# Substitutions in a minibinder against a fluoroquinolones export ATP-binding protein

The target is the fluoroquinolones export ATP-binding protein from Bacillales.

Target sequence: MLEVRQLTKIYNEQNKVENISFSVQPGQCLALCGGNGAGKSTIIKMLIGQLTPTKGDICVNGKQVKKDEKKWFSFMPDHLQFPPLLTGYEVLSLFGRWQGATAERVEQCLQLVGLTNDQHKQVKTYSKGMQQRLAFAQALLADAPLLILDEPTNGLDPYWVWEFKRLIQIEKEKGKAILFSTHMLSIVEEIADAVAFIHQGQMLVYDSVPTLCQDGRSLESIFFAQLSKHMAY

Starting binder sequence: SKKEEFKKHMRKLLRIISKQMKQDLFDDDDDDDVDDTVDNEKEYKDLFKSLTKNADDDDKKFYEKIYKKILKDFKN

Computed backbone of the complex, before any changes:
Amino acid sequence: MLEVRQLTKIYNEQNKVENISFSVQPGQCLALCGGNGAGKSTIIKMLIGQLTPTKGDICVNGKQVKKDEKKWFSFMPDHLQFPPLLTGYEVLSLFGRWQGATAERVEQCLQLVGLTNDQHKQVKTYSKGMQQRLAFAQALLADAPLLILDEPTNGLDPYWVWEFKRLIQIEKEKGKAILFSTHMLSIVEEIADAVAFIHQGQMLVYDSVPTLCQDGRSLESIFFAQLSKHMAY
Amino acid sequence: SKKEEFKKHMRKLLRIISKQMKQDLFDDDDDDDVDDTVDNEKEYKDLFKSLTKNADDDDKKFYEKIYKKILKDFKN
């Protein structure tokens, strides 16, 4: 279980993320949603330890996160590129050997992301979408209880968005807590159990997707109304 | 350039792998600025050296193969 309380990073008065609070339970998928520059990457960097918060707490299973406990999450970065002369199999095997994963696990992860038939081709021949799928396979290797994914569907066509949804369901059924970022509301509606809508460093909405949509309104309608109230003020 | 852009991404990959293997991901001291004067080849050699230090023979052969391919990319 991930708990985030009043997470804050202040670079200056015009560039800050303030008072971000949310939790992700085992078997739950939370989306951090917002436009580019809303603060999603800053939040993720604080969660994975690349950026020190100005204020706030990050706890996993009731314990404040320690620097040396990296087994508590797996991370898929946005725009992760791989050495172009390695094959997809070699890339994933490198990460697998580093993390202590078996060869069987490497093959399973390649199969899960639909790269089995392309695994012996050099990554330089991979489309952007194939490289994104390889980056997702990398994040699956360790089978960690918390999965953090930065824009995991960016550059993917609708077929691979459907596949990503299937993969998220598989990981949820294992009891994993899942956090992903996206700028696309349609992805949130299809995949997430809950959403945190971030705009200009502030969380404007935080609730379950079924609760937000219980009266038949779309997330787009709800978030547009929130943006209109925020900007009018 | 494509060659300069590739070197920047390799530096990021090596840092991610190095952090997952040797440092926890919450080390506040490590990530403020990438030193643009640091050669990616040196960072890669240091990573390879670390990976092979206590590896068994099969892993050493795998890492040597990977090292040669990545080094070939840096020299193109």

Every structure and binding outcome described here is a computational prediction, not a measurement.

## Mutant 1: H9L, L13Q, L51V, D59W

In the starting design, the first incumbent, binder H9 hydrogen-bonds to target Q81, and L13 rests against target L80 and F95. Binder L51 touches target W98, and D59 forms a salt bridge with target R97.

The mutant is far inferior by the score and is dropped. No reliable binding pose emerges. Placing polar glutamine among hydrophobic residues and removing a salt bridge could both be costly, but the four effects cannot be separated.

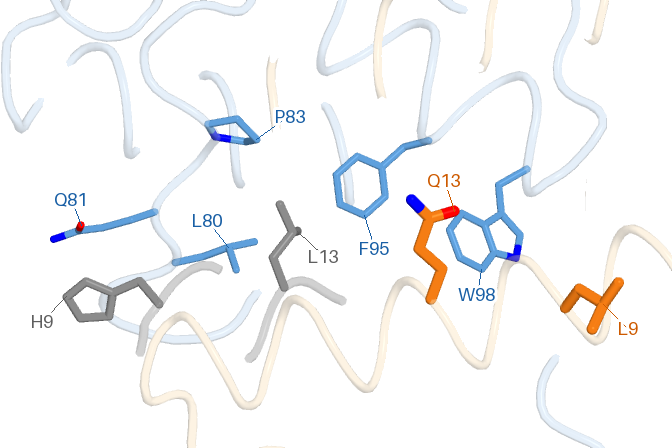
L13Q and H9L laid onto the incumbent's pose near target L80, Q81 and F95, with old side chains gray, new ones orange and target residues blue. These views use one predicted model apiece and draw its polar contacts as dashes; the text follows the consensus of the predictions, so the two can differ.

## Mutant 2: Q20Y, Y63Q

Binder Q20 makes a backbone hydrogen bond to target K70, while Y63, on helix 3, lies against target L94 and R97.

Predicted binding is reduced, so the incumbent stays. The binder's placement becomes uncertain. Glutamine may cover target L94 less well than an aromatic ring, or tyrosine may be too bulky at position 20.

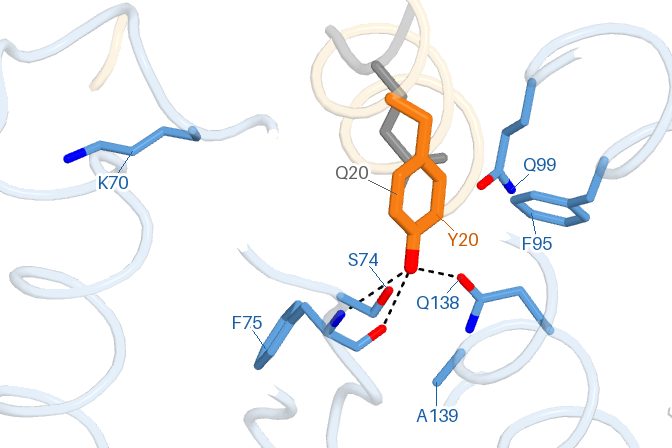
Q20Y with target K70, F75, F95, Q99 and Q138.

## Mutant 3: L13K, D28Y, D59E, K65L

Binder L13 contacts target L80 and F95, and loop residue D28 grazes target K67. Binder D59 and K65 form salt bridges with target R97 and E90, respectively.

This set underperforms severely in silico and is discarded. With no dependable pose, the cause is a matter of inference: L13K brings a charge to a hydrophobic patch, and K65L removes a partner of target E90.

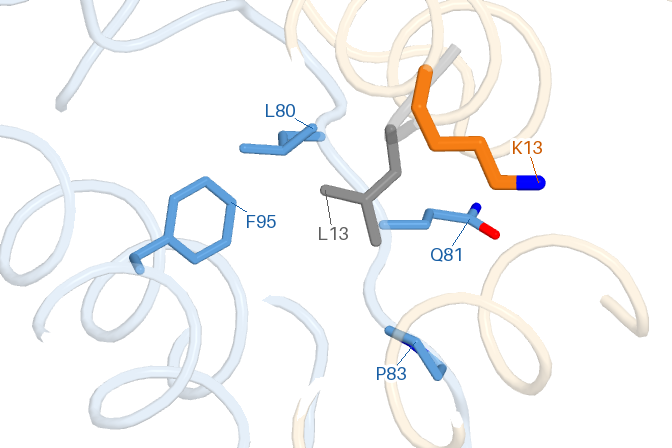
L13K laid onto the incumbent's pose beside target L80, P83 and F95.

## Mutant 4: M10E, D28S, L51F, F62M

Binder M10 sits on target P83, D28 brushes target K67, and L51 meets target W98. The ring of binder F62 lies across target S93, L94 and R97.

The substitutions are expected to reduce affinity greatly, and none is kept. The complex is too uncertain to assign contacts. A carboxylate against the nonpolar proline is one plausible cost, and the missing ring at position 62 is another.

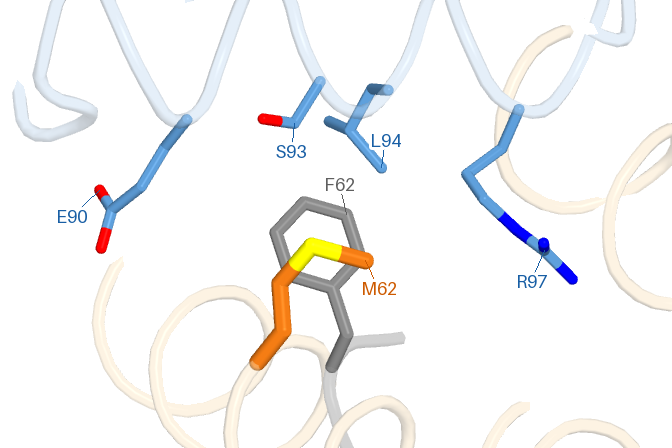
F62M with target E90, S93, L94 and R97.

## Mutant 5: F26L, F62M

Binder F62 again gives up the ring that covers target S93, L94 and R97. Binder F26 lies in a loop and has no lasting target contact.

The pair is inferior by the score and is not retained. No clear pose is found. Since only F62 belongs to the interface, its replacement is the likelier cause, although an effect on the loop cannot be excluded.

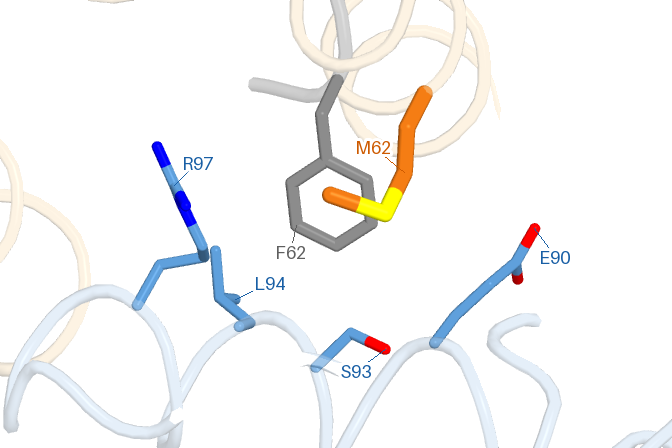
F62M beside the target helix bearing S93, L94 and R97.

## Mutant 6: D28N, L51M, I66V, D73E

Binder D28 lightly touches target K67, and L51 leans on target W98. On helix 3, I66 contacts target L86 and E90, and D73 contacts target P84 and L85.

Predicted binding is essentially unchanged, and the incumbent stands. In a shifted pose, M51 and E73 keep their predecessors' partners, while N28 has no stable one. Binder V66 touches target L86 and L94, and I70 gains target L86. These conservative substitutions probably preserve enough chemistry for the interface to adjust.

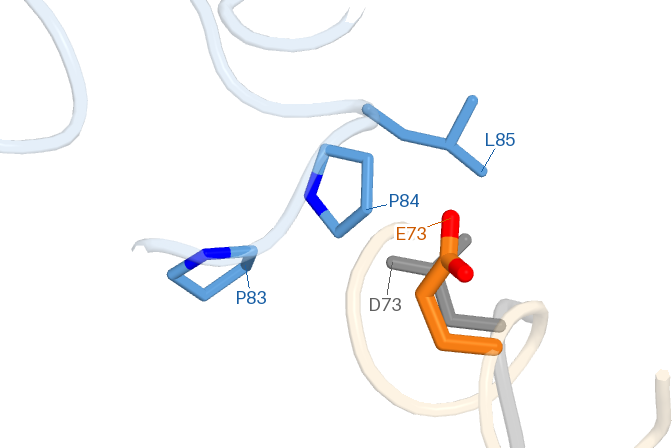
D73E next to target P83, P84 and L85.

## Mutant 7: H9Q

Binder H9, on helix 1, both rests against target Q81 and hydrogen-bonds to it.

The mutant performs about as well as the incumbent in silico and is not adopted. The pose moves, leaving Q9 in light contact with target H79, L80 and Q81. The histidine ring therefore seems dispensable.

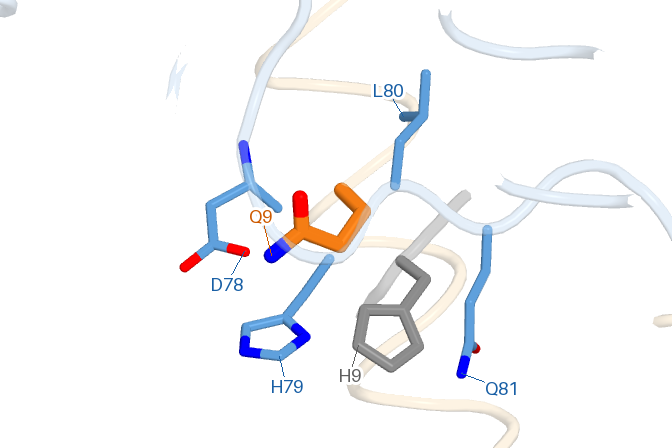
H9Q along the target loop from D78 to Q81.

## Mutant 8: F26Y

This substitution adds a hydroxyl to binder F26, a loop residue with no persistent partner on the target.

Affinity is expected to stay about the same, so F26 remains. Y26 also makes no regular contact, which probably leaves the hydroxyl with nothing to contribute to the interface.

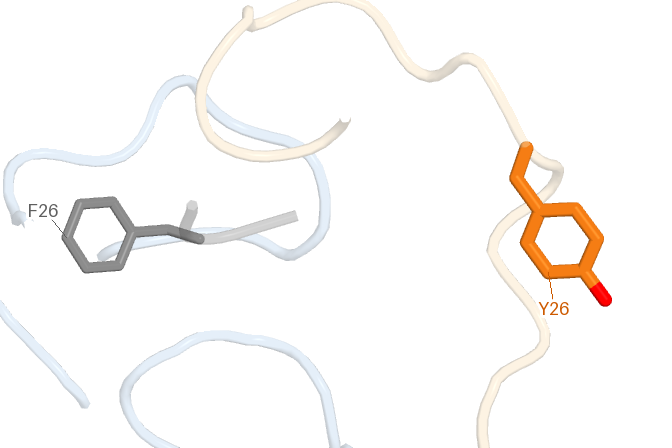
F26Y with the incumbent laid onto the new pose and no target residue close enough to draw.

## Mutant 9: D73Y

Binder D73, near the end of helix 3, lies against target P84 and L85.

By the score, the mutant roughly ties the incumbent and does not replace it. The pose shifts, but Y73 meets the same target residues. Aspartate, glutamate and tyrosine all fit here, suggesting that neither charge nor size matters much.

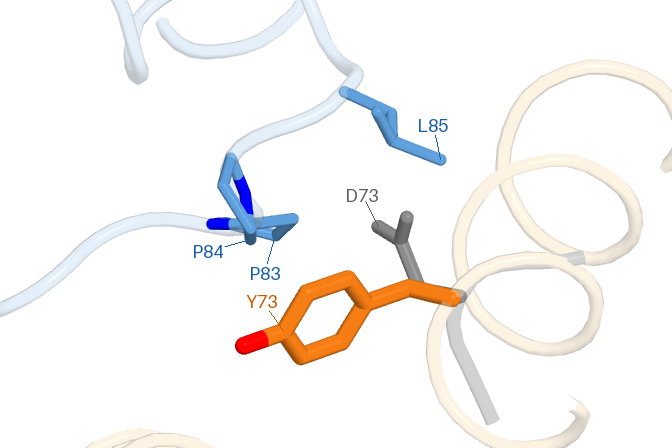
D73Y with target P83, P84 and L85.

## Mutant 10: K22G, Q23I

Both binder residues lie in the loop after helix 1. K22 just reaches target K70, and Q23 has no consistent contact.

Predicted binding is about unchanged, and the pair is set aside. Neither new residue engages the target steadily, and there was apparently little interaction to lose.

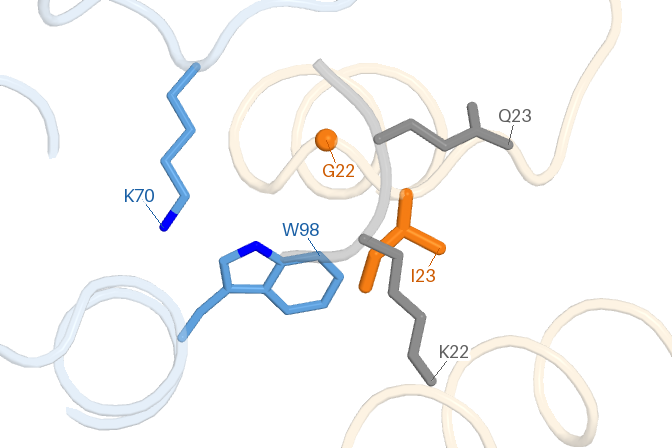
K22G and Q23I near target K70 and W98.

## Mutant 11: D24E

Binder D24, in the same loop, has no sustained target contact. Glutamate keeps its charge and adds a methylene.

The computed result is level with the incumbent, which stays. Although the pose shifts, E24 finds no steady partner, so the extra reach seems to offer nothing.

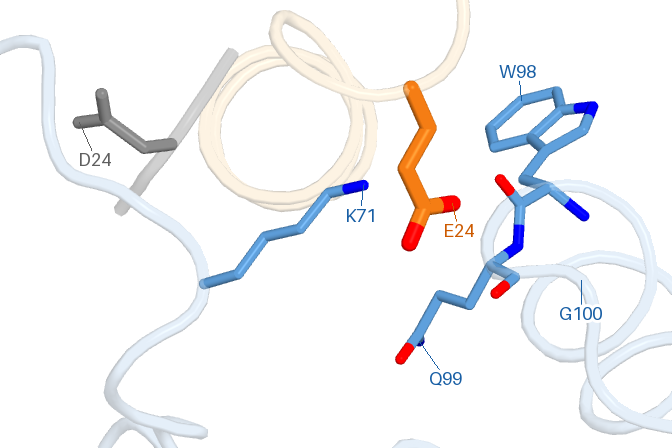
D24E near target K71, W98 and Q99, with the incumbent laid onto the new pose.

## Mutant 12: F62Y

Binder F62, seated against target S93, L94 and R97, gains a hydroxyl at the tip of its ring.

The mutant underperforms in silico and is rejected. The binder can no longer be placed with confidence. This single substitution shows that position 62 is sensitive, perhaps because the hydroxyl is crowded or lacks a hydrogen-bond partner. Together with the F62M mutants, it suggests a preference for a plain phenyl ring.

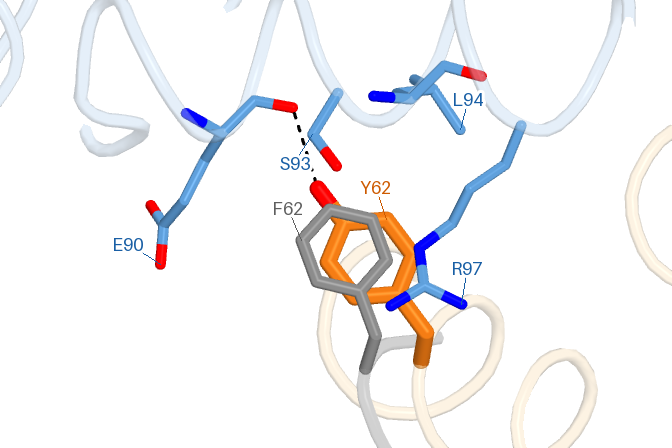
F62Y with target E90, S93, L94 and R97.

## Mutant 13: H9Q, I16T, M21L, Y63P

Binder H9 hydrogen-bonds to target Q81, I16 skims target P77 and L80, and M21 touches target W98. Binder Y63 covers target L94 and R97.

Predicted binding is sharply reduced, and the starting design is still the incumbent. No trustworthy pose results. Proline is the leading suspect, because it removes the aromatic contact and tends to break helices, though I16T also makes helix 1 more polar.

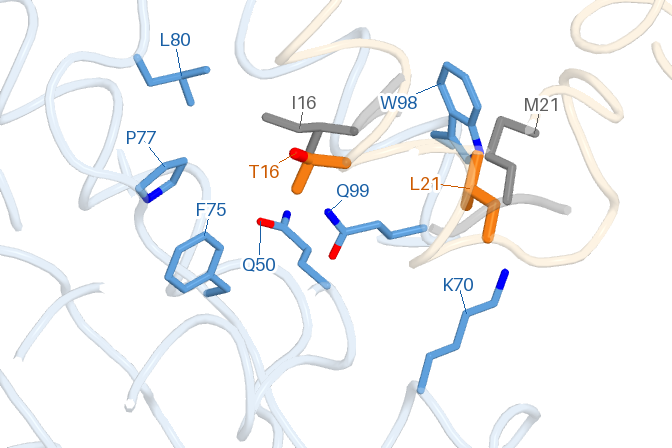
M21L and I16T laid onto the incumbent's pose near target P77, L80 and W98.

## Mutant 14: K19Q, L47F

Binder K19 makes glancing contact with target Q50 and K70, and L47, on helix 2, rests on target W98.

Little change in affinity is expected, and neither substitution is carried forward. Q19 hydrogen-bonds to the backbone of target I48, and F47 stays on target W98. Binder L13 and K22 settle against target F82 and K70, respectively, and binder D58 forms a salt bridge with target R97. The added contacts do not explain the flat outcome.

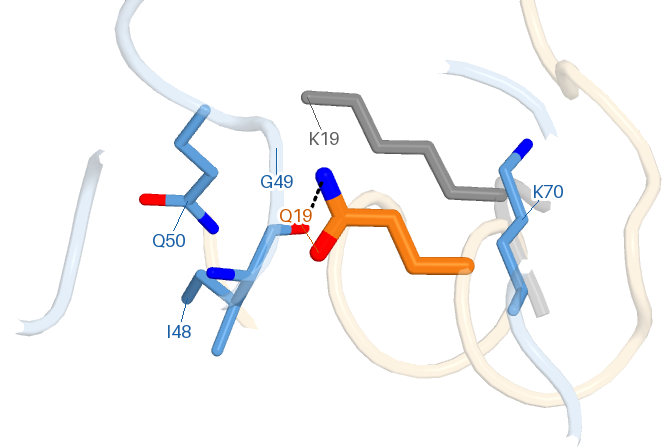
K19Q with target I48, G49, Q50 and K70.

## Mutant 15: R15F

Binder R15 sits on helix 1 without a stable target contact.

The mutant is superior by the score and becomes the incumbent. F15 nestles against target I48, Q50 and F75. Binder H9 gains contact with target L80 and a hydrogen bond to the backbone of target Q81. Binder L13 picks up target F82, while L47 leaves target W98. The phenyl ring likely extends the interface over a largely hydrophobic patch that charged arginine suits poorly.

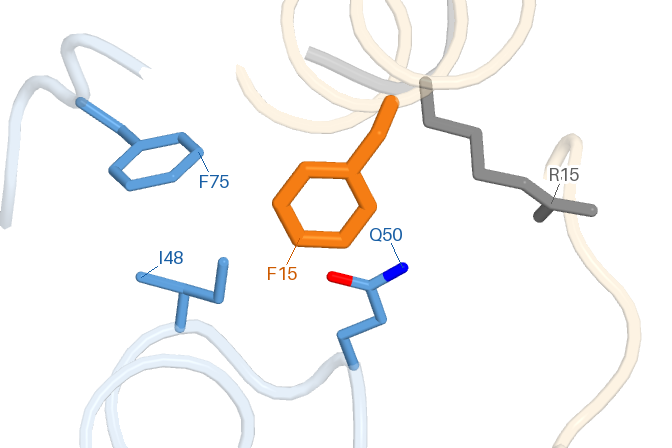
R15F with target I48, Q50 and F75, and the earlier binder laid onto the new pose.

## Mutant 16: L13I, I17A, K22G, D30E

In the new incumbent, binder L13 touches target F82, P83 and F95, and I17 touches target F95 and W98. In the binder's loop, K22 lies against target K70, and D30 grazes target K9.

The combination outperforms the incumbent in silico, and all four substitutions are kept. I13 retains target F82 and P83, and A17 retains target W98, but both lose target F95. G22 only brushes target K70, and E30 has no steady contact. Binder K19 now touches target F73 and hydrogen-bonds to the backbone of target K67, while Q20 loses a hydrogen bond to target W98.

A slimmer face may let helix 1 seat better, but no single substitution can be credited.

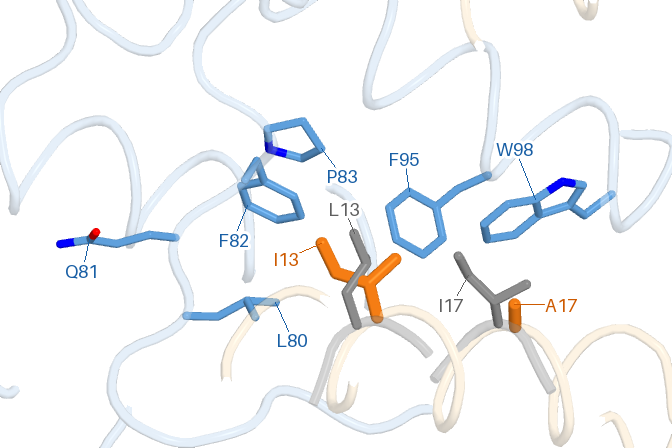
L13I and I17A with target F82, P83, F95 and W98.

## Mutant 17: H9Q, M21L

Binder H9 now lies along target H79, L80 and Q81, hydrogen-bonding to the backbones of H79 and Q81. Binder M21 contacts target W98.

The pair is expected to enhance affinity and is adopted. Q9 keeps both backbone hydrogen bonds, and L21 stays on target W98. Binder Q20 gains hydrogen bonds to target W98 and Q99, and Y63 gains one to the backbone of target W98.

The less flexible leucine may help organize the contacts around this tryptophan. H9Q alone is neutral in the starting design, but the background differs here, so either substitution may contribute.

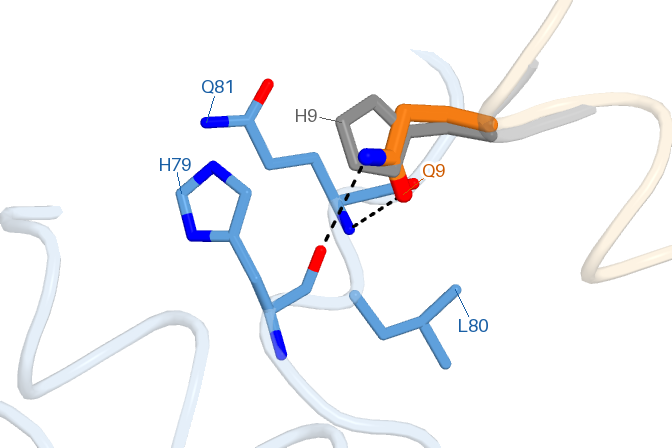
H9Q beside target H79, L80 and Q81.

## The final design

Mutant 17 is the best design overall and is far superior to the start by the score. It carries H9Q, L13I, R15F, I17A, M21L, K22G and D30E, and its interface is predicted with confidence.

Final sequence: SKKEEFKKQMRKILFIASKQLGQDLFDDDEDDDVDDTVDNEKEYKDLFKSLTKNADDDDKKFYEKIYKKILKDFKN

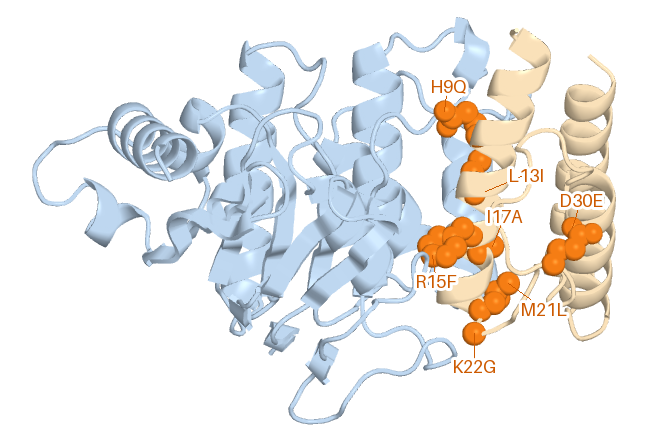
The final complex, with the target pale blue, the binder pale orange and side chains that differ from the start as orange spheres.

## What this target wants from a binder

The predictions favor an interface carried mainly by binder helices 1 and 3. On helix 1, they favor phenylalanine at 15, against target I48 and Q50, the only gain traced to a single substitution. Nonpolar residues at 10 and 13 cover the target loop around P83, and I16 meets target P77 and F95. Binder A17 and L21 join L51 of helix 2 around target W98. Polar residues suit positions 9 and 20, which hydrogen-bond to the target's H79 and Q81 backbone and to its W98, Q99 and Q138, respectively.

On helix 3, the predictions favor keeping phenylalanine at 62 and tyrosine at 63 over target L94 and R97, with aliphatic residues at 66 and 70 on target L86. Complementary charges flank them: binder D58 and D59 pair with target R97, and K65 and K69 with target E90.

The clearest thing to avoid is replacing binder F62, even with tyrosine. Polar or charged residues at 10 and 13, glutamine or proline at 63, and broken salt bridges also look unfavorable, although that evidence comes from combined substitutions. Position 73 is tolerant, and substitutions confined to the loop after helix 1 leave predicted binding about the same.